The target is a putative addiction module antidote protein from Bdellovibrionales.

Target sequence: MAKGAEFKKYLSNKLLDPKFAAEYIVSAIEENDSDFLNQALGDVVKAHGIADLAEETGIARQAIYAMTSKKGNPTLQNINKILNAIGLEITIKAKKSAS

Starting minibinder: MSREERKERVIERLAEVVADRLSDEVIEEFLRRARERPPGEAERAILDLVMKADSPEAAMLVHEAYEFGLIDDPWDFLEDVLEEAERVKRRARR

Backbone model:
């Protein structure tokens, strides 16, 4: 079995939970590393199935694959469509002082 | 970022999550296991640690370690994380 195979099975299952997936993506955003963020988005997309997401969003399979690759540059509209399809939505909040 | 810089960052951040999520007793149990190095169990021990922390950030960091080839010896990796987590907990008490 390939290295990390059991871990990858665990991860794929956890990423089906919208709350887990949201926090996973937020952690990747906080890395401030575009290659890693694209990787994290790709992990979530693969867990849900690219073919199913393409059908639900109307985005071509190749476009979903390309936008979540390390060199991808997804539009905000496409990110939003994919996230909505997996049970997530983007919100914007003003920064607040720490309590 | 070099491979070694990325590895150091992953270990430091994973240790912070472990220190935040797990009790001293749990960390000591994993560290004892990592020092005993039972054959064929290293990847399972890493998975067990991630499951116990139950943290999306921990899962992300371990996945990064696998995808970027950062784990040379999985027992060494686990021991490094756990020892750093103990250091994080000691600093937090000051």
């Amino acid at each position: 079995m390939a290295k990390g195979a059991e871990f990858k099975k665990y991860l794929s299952n956890k990423l089906l939970d919208p709350k887990f997936a949201a926090e996973y993506i937020v952690s990747a955003i906080e890395e401030n590393d575009s290659d890693f963020l694209n990787q994290a988005l790709g992990d979530v997309v693969k867990a849900h199935g690219i073919a199913d997401l393409a059908e639900e969003t109307g985005i071509a399979r190749q476009a979903i694959y390309a936008m979540t690759s390390k060199k991808g540059n997804p539009t905000l509209q496409n990110i939003n469509k994919i996230l909505n399809a997996i049970g997530l939505e983007i919100t914007i909040k003003a920064k607040k002082s720490a309590s | 970022m070099s491979r070694e810089e990325r590895k150091e960052r992953v270990i430091e951040r994973l240790a912070e999550v472990v220190a935040d999520r797990l009790s001293d007793e749990v960390i000591e149990e994993f560290l004892r296991r990592a020092r005993e190095r039972p054959p064929g169990e290293a990847e399972r021990a890493i998975l067990d640690l991630v499951m116990k922390a139950d943290s999306p950030e921990a899962a992300m960091l371990v996945h990064e370690a696998y995808e970027f080839g950062l784990i040379d010896d999985p027992w060494d990796f686990l021991e490094d994380v756990l020892e750093e987590a103990e250091r994080v907990k000691r600093r937090a008490r000051r």

All structures and binding outcomes here are computer predictions, not measurements.

## Mutant 1: R13S

R13, on the binder's first helix, forms a salt bridge with target E31. The R13S mutant is predicted to perform on par with the starting design, which remains the reference (the best design so far, on which each edit is made). Serine makes no lasting target contact, but binder R9 also pairs with E31 and may cover the loss.

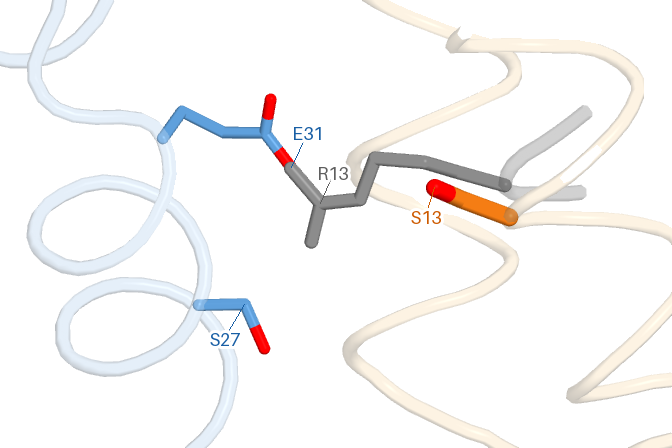
R13S near target S27 and E31, with the old side chain in gray, the new one in orange and target residues in blue. Only one of the repeated predictions is pictured each time, with dashes for its possible hydrogen bonds; the text goes by what most predictions agree on, which may be fewer bonds.

## Mutant 2: F68Y

F68, on binder helix 4, only grazes target F36 and K70. If you make F68Y, predicted binding goes up, and the edit is carried forward as the new reference. Tyrosine rests against F36 and hydrogen bonds to both its backbone and target D33. The added hydroxyl probably anchors a ring that was loosely placed. Elsewhere, binder R13 gains a salt bridge to target E30, and binder A59 meets target F7.

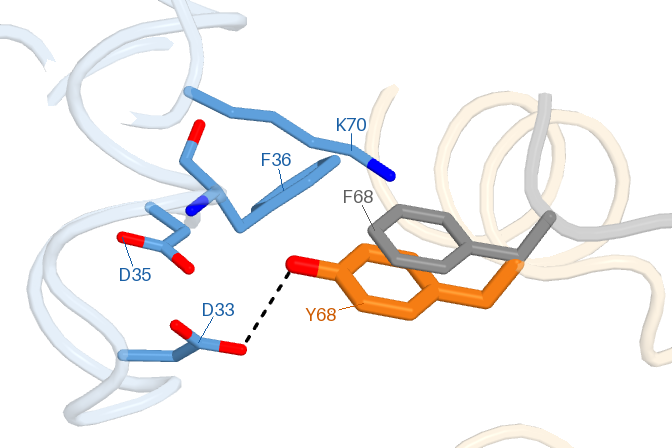
F68Y with target D33, D35, F36 and K70.

## Mutant 3: Y66Q

The ring of Y66, also on helix 4, lies against target K3, G4 and F7. The model estimates that Y66Q does not change binding, so the reference stays. Glutamine just brushes F7, while other helix 4 contacts shift, some gained and some lost. The ring's packing seems to be dispensable.

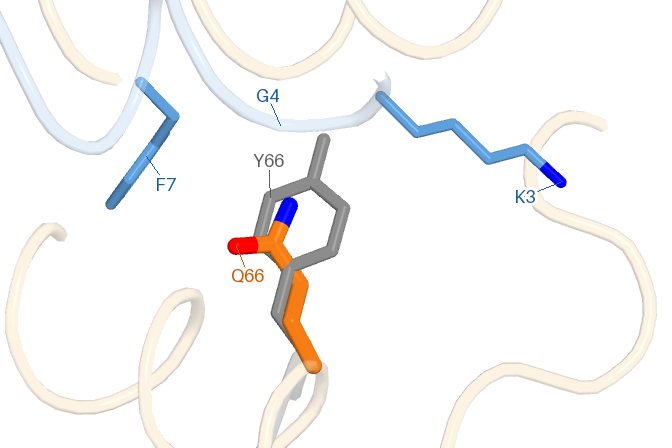
Y66Q with target K3, G4 and F7.

## Mutant 4: A45L

A45 sits on binder helix 3 and has no stable contact with the target. For A45L, predicted binding is steady, and the edit is not kept. Leucine doesn't engage the target either, so the extra hydrophobic bulk presumably has nothing there to bury against.

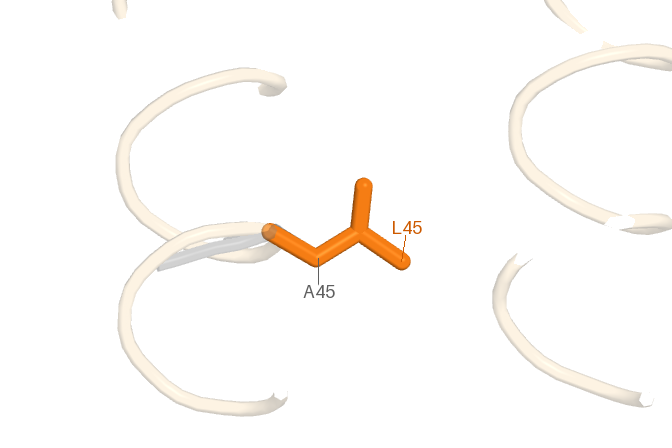
A45L, with no target residue near enough to draw.

## Mutant 5: Y66A

Y66A cuts the side chain that touches target K3, G4 and F7 back to a methyl group. Against the target, this mutant is modelled as level with the reference, which keeps its tyrosine. Alanine has no persistent target contact. Together with Y66Q, this suggests that a residue can sit in the interface while adding little to it.

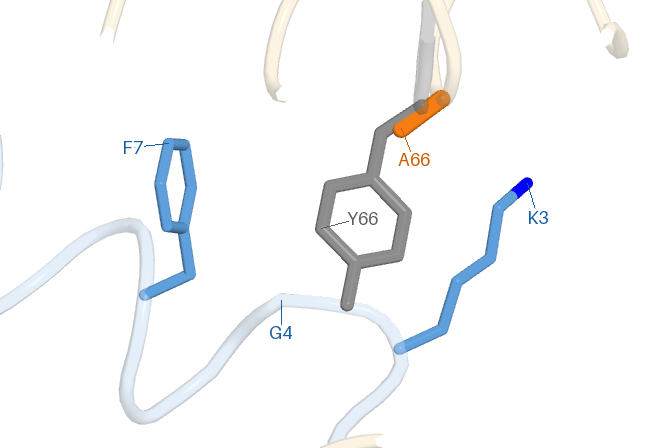
Y66A beside target K3, G4 and F7.

## Mutant 6: L47F

L47, on helix 3, nestles against target E6, F7 and Y10. Make L47F and computed binding goes down, so leucine stays. Phenylalanine touches the same residues, although binder A59 loses target F7. The contacts alone don't explain the drop; a larger, flat ring may simply fit this surface less well.

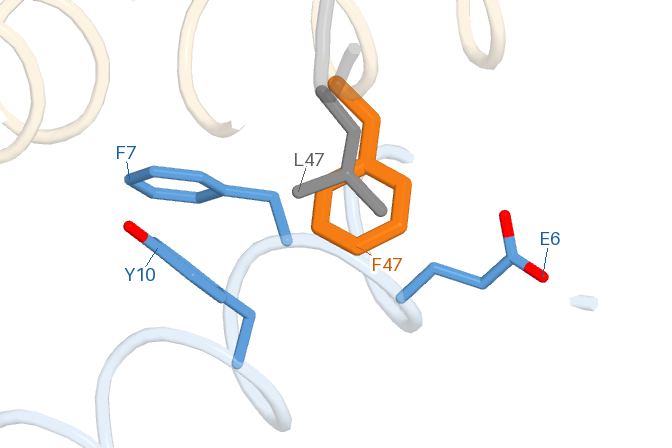
L47F with target E6, F7 and Y10.

## Mutant 7: E57L

E57, on helix 4, touches target S27 and sits near the like charge of target E30. By the model's estimate, E57L leaves binding unchanged, and the reference stands. Leucine removes the repulsion and contacts target S27 and E31, but binder R9 and R13 lose their salt bridges to E31 and E30, respectively. The gains and losses may cancel.

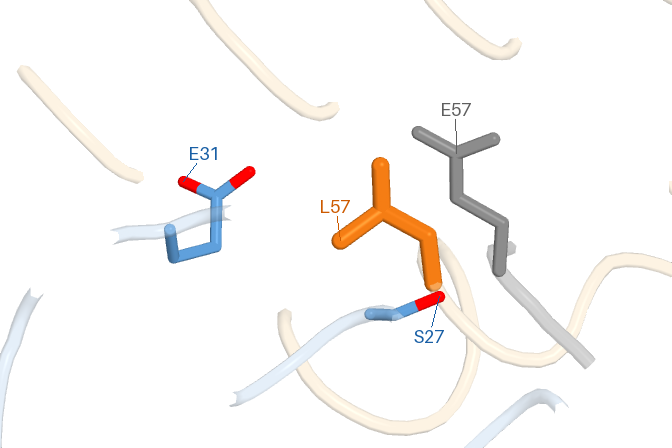
E57L with target S27 and E31.

## Mutant 8: P56N

P56, near the start of helix 4, fits against target F20, E23 and Y24. For P56N, predicted binding is far lower, and the edit is dropped. Asparagine hydrogen bonds to target K14 and E23 and still touches F20, but loses Y24. The salt bridge from binder R6 to target D33 also goes. New polar bonds apparently can't replace a compact ring against aromatic side chains, and proline's rigidity may also help position the helix.

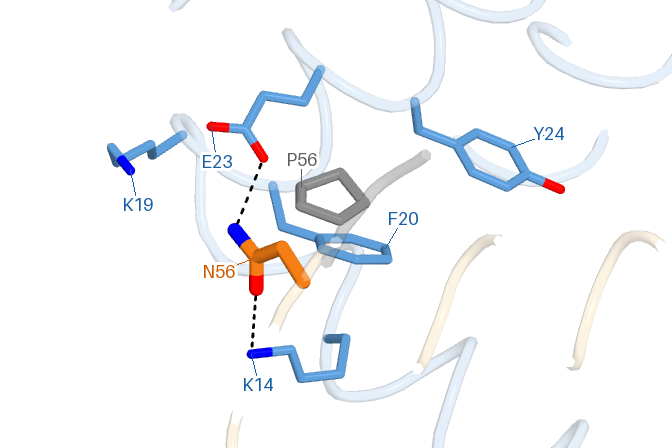
P56N with target K14, K19, F20, E23 and Y24.

## Mutant 9: Y68R

Y68R replaces the tyrosine that hydrogen bonds to target D33 and lies against target F36. The mutant is predicted to perform about as well as the reference, so Y68 is retained. Arginine gives up those contacts and forms a salt bridge with target D35. This acidic stretch seems to accept either kind of polar partner.

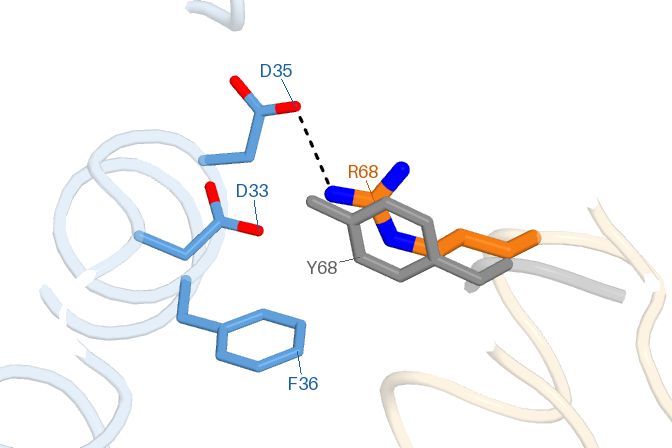
Y68R with target D33, D35 and F36.

## Mutant 10: E43V

E43, on helix 3, leans on target K3 and hydrogen bonds to the backbone of target G4. If you make E43V, modelled binding goes down sharply, so glutamate stays. Valine only skims G4, and the contacts from binder A59 to target F7 and binder M60 to target F36 disappear. Its side chain cannot hydrogen bond, which probably costs the binder an anchor on the target's N-terminal segment.

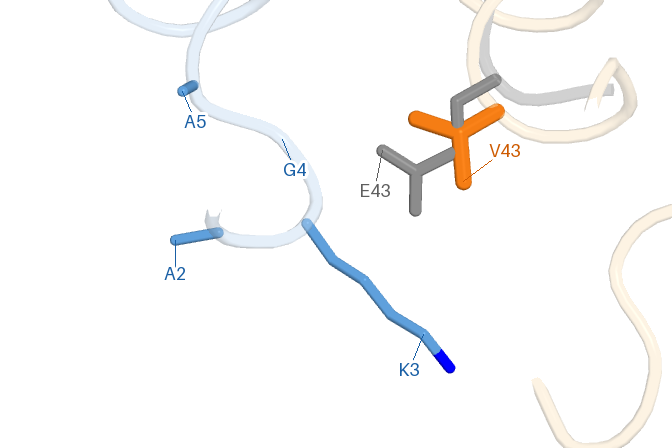
E43V with target A2, K3, G4 and A5.

## Mutant 11: R6K

R6, on helix 1, makes a salt bridge with target D33. The model finds no real change in binding for R6K, and the edit is not carried forward. Lysine pairs with both D33 and D35 of the target. Either positive side chain appears to serve, and the extra salt bridge brings no net benefit.

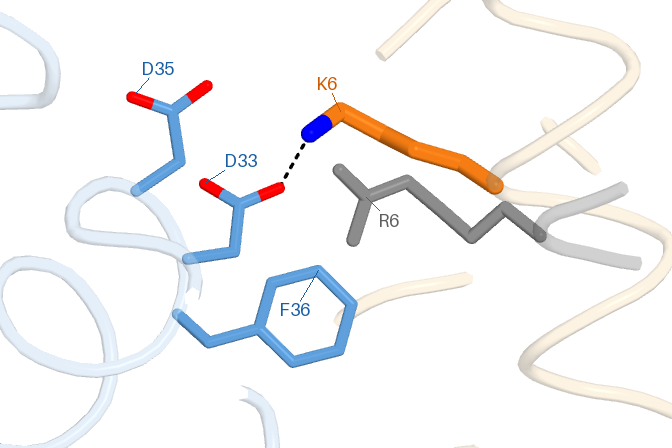
R6K with target D33, D35 and F36.

## Mutant 12: H63D

H63, in the middle of helix 4, contacts target F7, L11 and D43, with a hydrogen bond to D43. For H63D, expected binding is steady, leaving the reference as it is. Aspartate keeps F7 and L11, forms a salt bridge with target K8 and hydrogen bonds to target Y24. It also puts a negative charge beside D43, which plausibly offsets those gains.

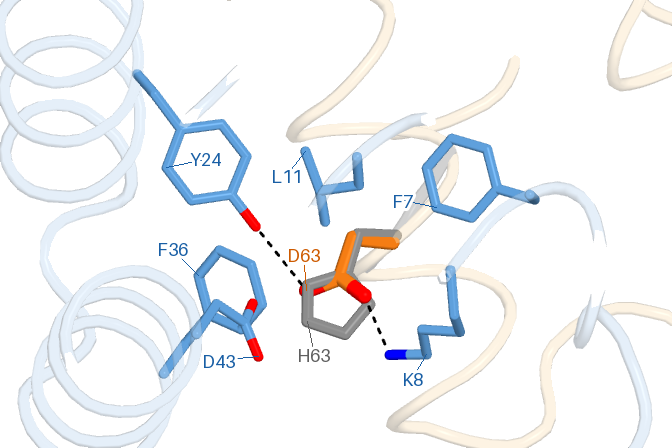
H63D with target F7, K8, L11, Y24, F36 and D43.

## Mutant 13: E57T

E57T puts a small polar residue in place of the glutamate that touches target S27 and lies near target E30. In the prediction, this mutant performs on par with the reference and is not kept. Threonine stays against S27 and adds a hydrogen bond to it. With leucine also tolerated, position 57 looks permissive.

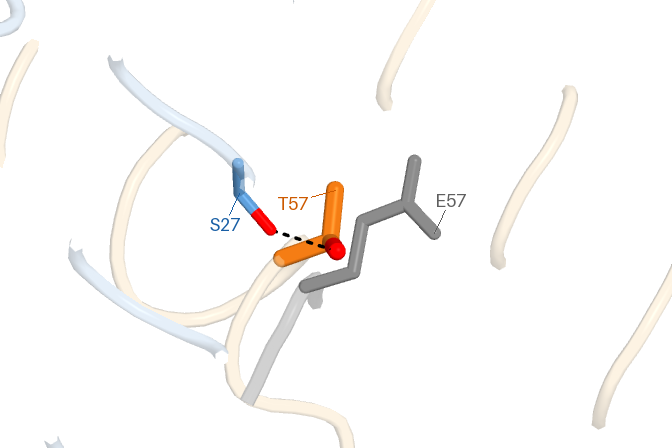
E57T next to target S27.

## Mutant 14: L47H

L47H swaps the leucine against target E6, F7 and Y10 for a polar ring. With this edit, predicted binding goes down, and the reference holds. Histidine reaches E6 and Y10 but loses F7. Like the phenylalanine result, this suggests that a ring is a poor substitute for leucine's shape, and polarity may add to the cost.

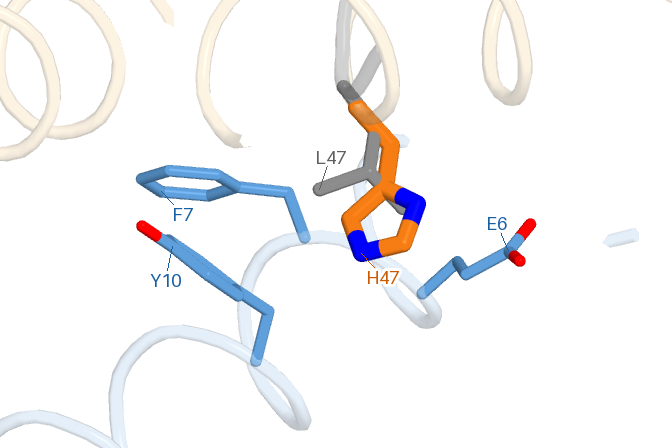
L47H beside target E6, F7 and Y10.

## Mutant 15: R13H

In the reference, binder R13 bridges to both E30 and E31 of the target. The model estimates that R13H leaves binding where it is, so arginine stays. Histidine hydrogen bonds to E31, and binder R9 picks up a salt bridge with target D33. Together these may make up for the lost charge pairs.

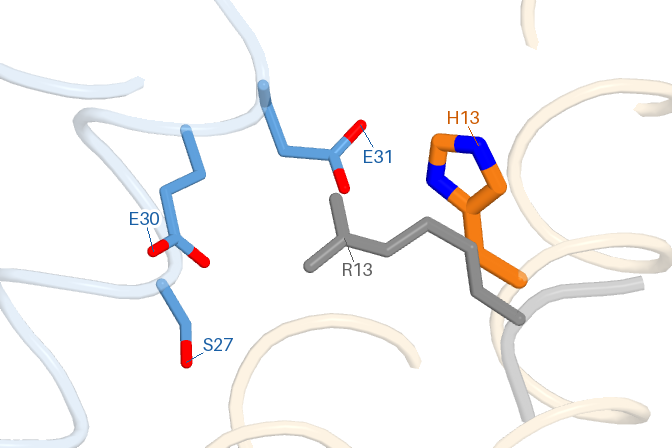
R13H with target S27, E30 and E31.

## Mutant 16: M60N

M60, on helix 4, reaches among target Y24, S27, A28, E31 and F36. For M60N, computed binding is lower, and the edit is discarded. Asparagine hydrogen bonds to S27 and the Y24 backbone and still touches Y24 and F36, but loses A28 and E31. Binder Y68 also stops packing against F36. A short amide probably can't fill the space that the long, nonpolar methionine does.

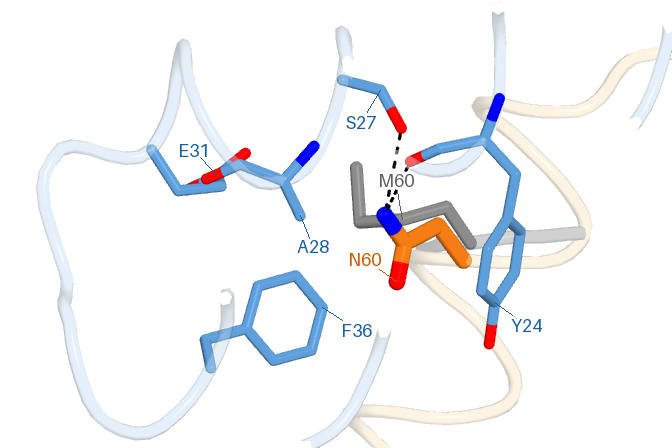
M60N with target Y24, S27, A28, E31 and F36.

## Mutant 17: L47I

L47I keeps the size and hydrophobicity of the side chain against target E6, F7 and Y10, but moves its branch closer to the backbone. The mutant is predicted to perform worse than the reference, so L47 remains. Isoleucine holds E6 and F7 but loses Y10, and binder E43 shifts toward the backbone of target A5 and E6. Taken with the other edits here, this points to shape mattering beyond hydrophobicity alone.

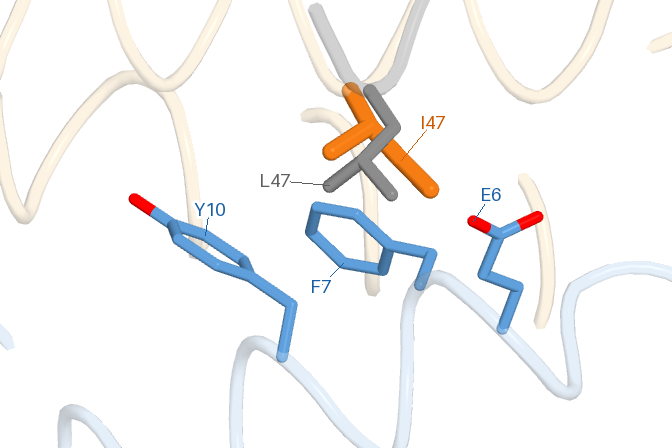
L47I near target E6, F7 and Y10.

## Mutant 18: H63R

Binder H63 lies against target F7 and L11 and hydrogen bonds to target D43. If you make H63R, predicted binding goes up, and this mutant becomes the reference. Arginine keeps those neighbors, reaches target F36 and forms a salt bridge with D43, while binder E67 gains contact with F36 and a salt bridge to target K70. Arginine does sit near the positive target K8. Since aspartate pairs with K8 and brings no gain, complementing D43 with a long side chain seems the better trade.

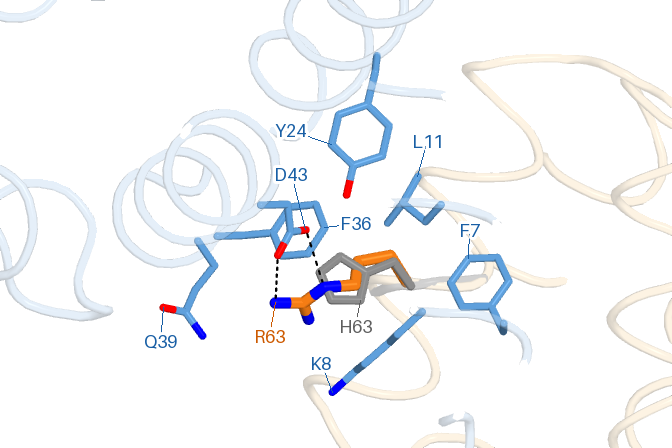
H63R with target F7, K8, L11, Y24, F36, Q39 and D43.

## Mutant 19: R13I

In the new reference, binder R13 still pairs with target E30 and E31. The model estimates that R13I diminishes binding, so the edit is dropped. Isoleucine makes no lasting target contact, but neither does the tolerated serine, so lost contacts are not a full explanation. A branched hydrophobic residue may sit poorly by this acidic patch, or the position may matter more now that F68Y and H63R are present.

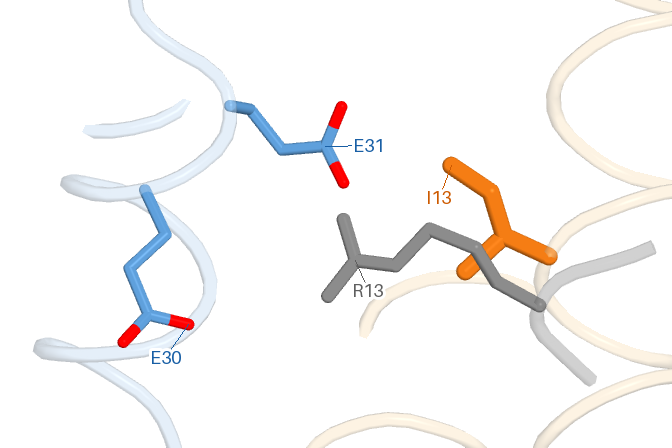
R13I with target E30 and E31.

## The resulting design and what this target wants

The best design overall is mutant 18, which carries F68Y and H63R. It is predicted to bind far better than the start, with a confidently modelled interface.

Final sequence: MSREERKERVIERLAEVVADRLSDEVIEEFLRRARERPPGEAERAILDLVMKADSPEAAMLVREAYEYGLIDDPWDFLEDVLEEAERVKRRARR

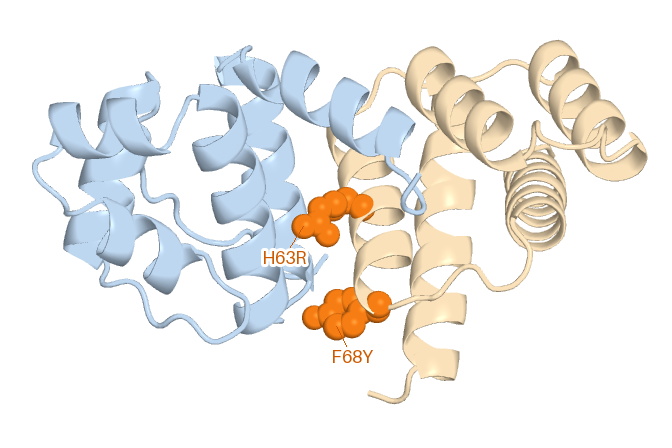
The final complex, with the target in pale blue, the binder in pale orange and the side chains from F68Y and H63R as orange spheres.

The predictions favor closely fitted nonpolar side chains on binder helices 3 and 4, covering the target's aromatic residues. That means leucine at 47 against target F7 and Y10, proline at 56 against F20 and Y24, and methionine at 60 against Y24 and F36.

Around that core, they favor specific polar anchors: glutamate at 43 for the backbone of target G4, arginine at 63 for target D43, and tyrosine at 68 for target D33, although an arginine at 68 pairing with D35 does about as well. Helix 1 faces acidic target residues, where arginine or lysine suits binder position 6 and a positive or polar residue is the safer choice at 13. Binder positions 45, 57 and 66 tolerate the edits tried without gaining from them.

The predictions argue against reshaping L47, even to isoleucine, against putting branched hydrophobic residues at 43 or 13, and against trading the packing at 56 or 60 for hydrogen bonds.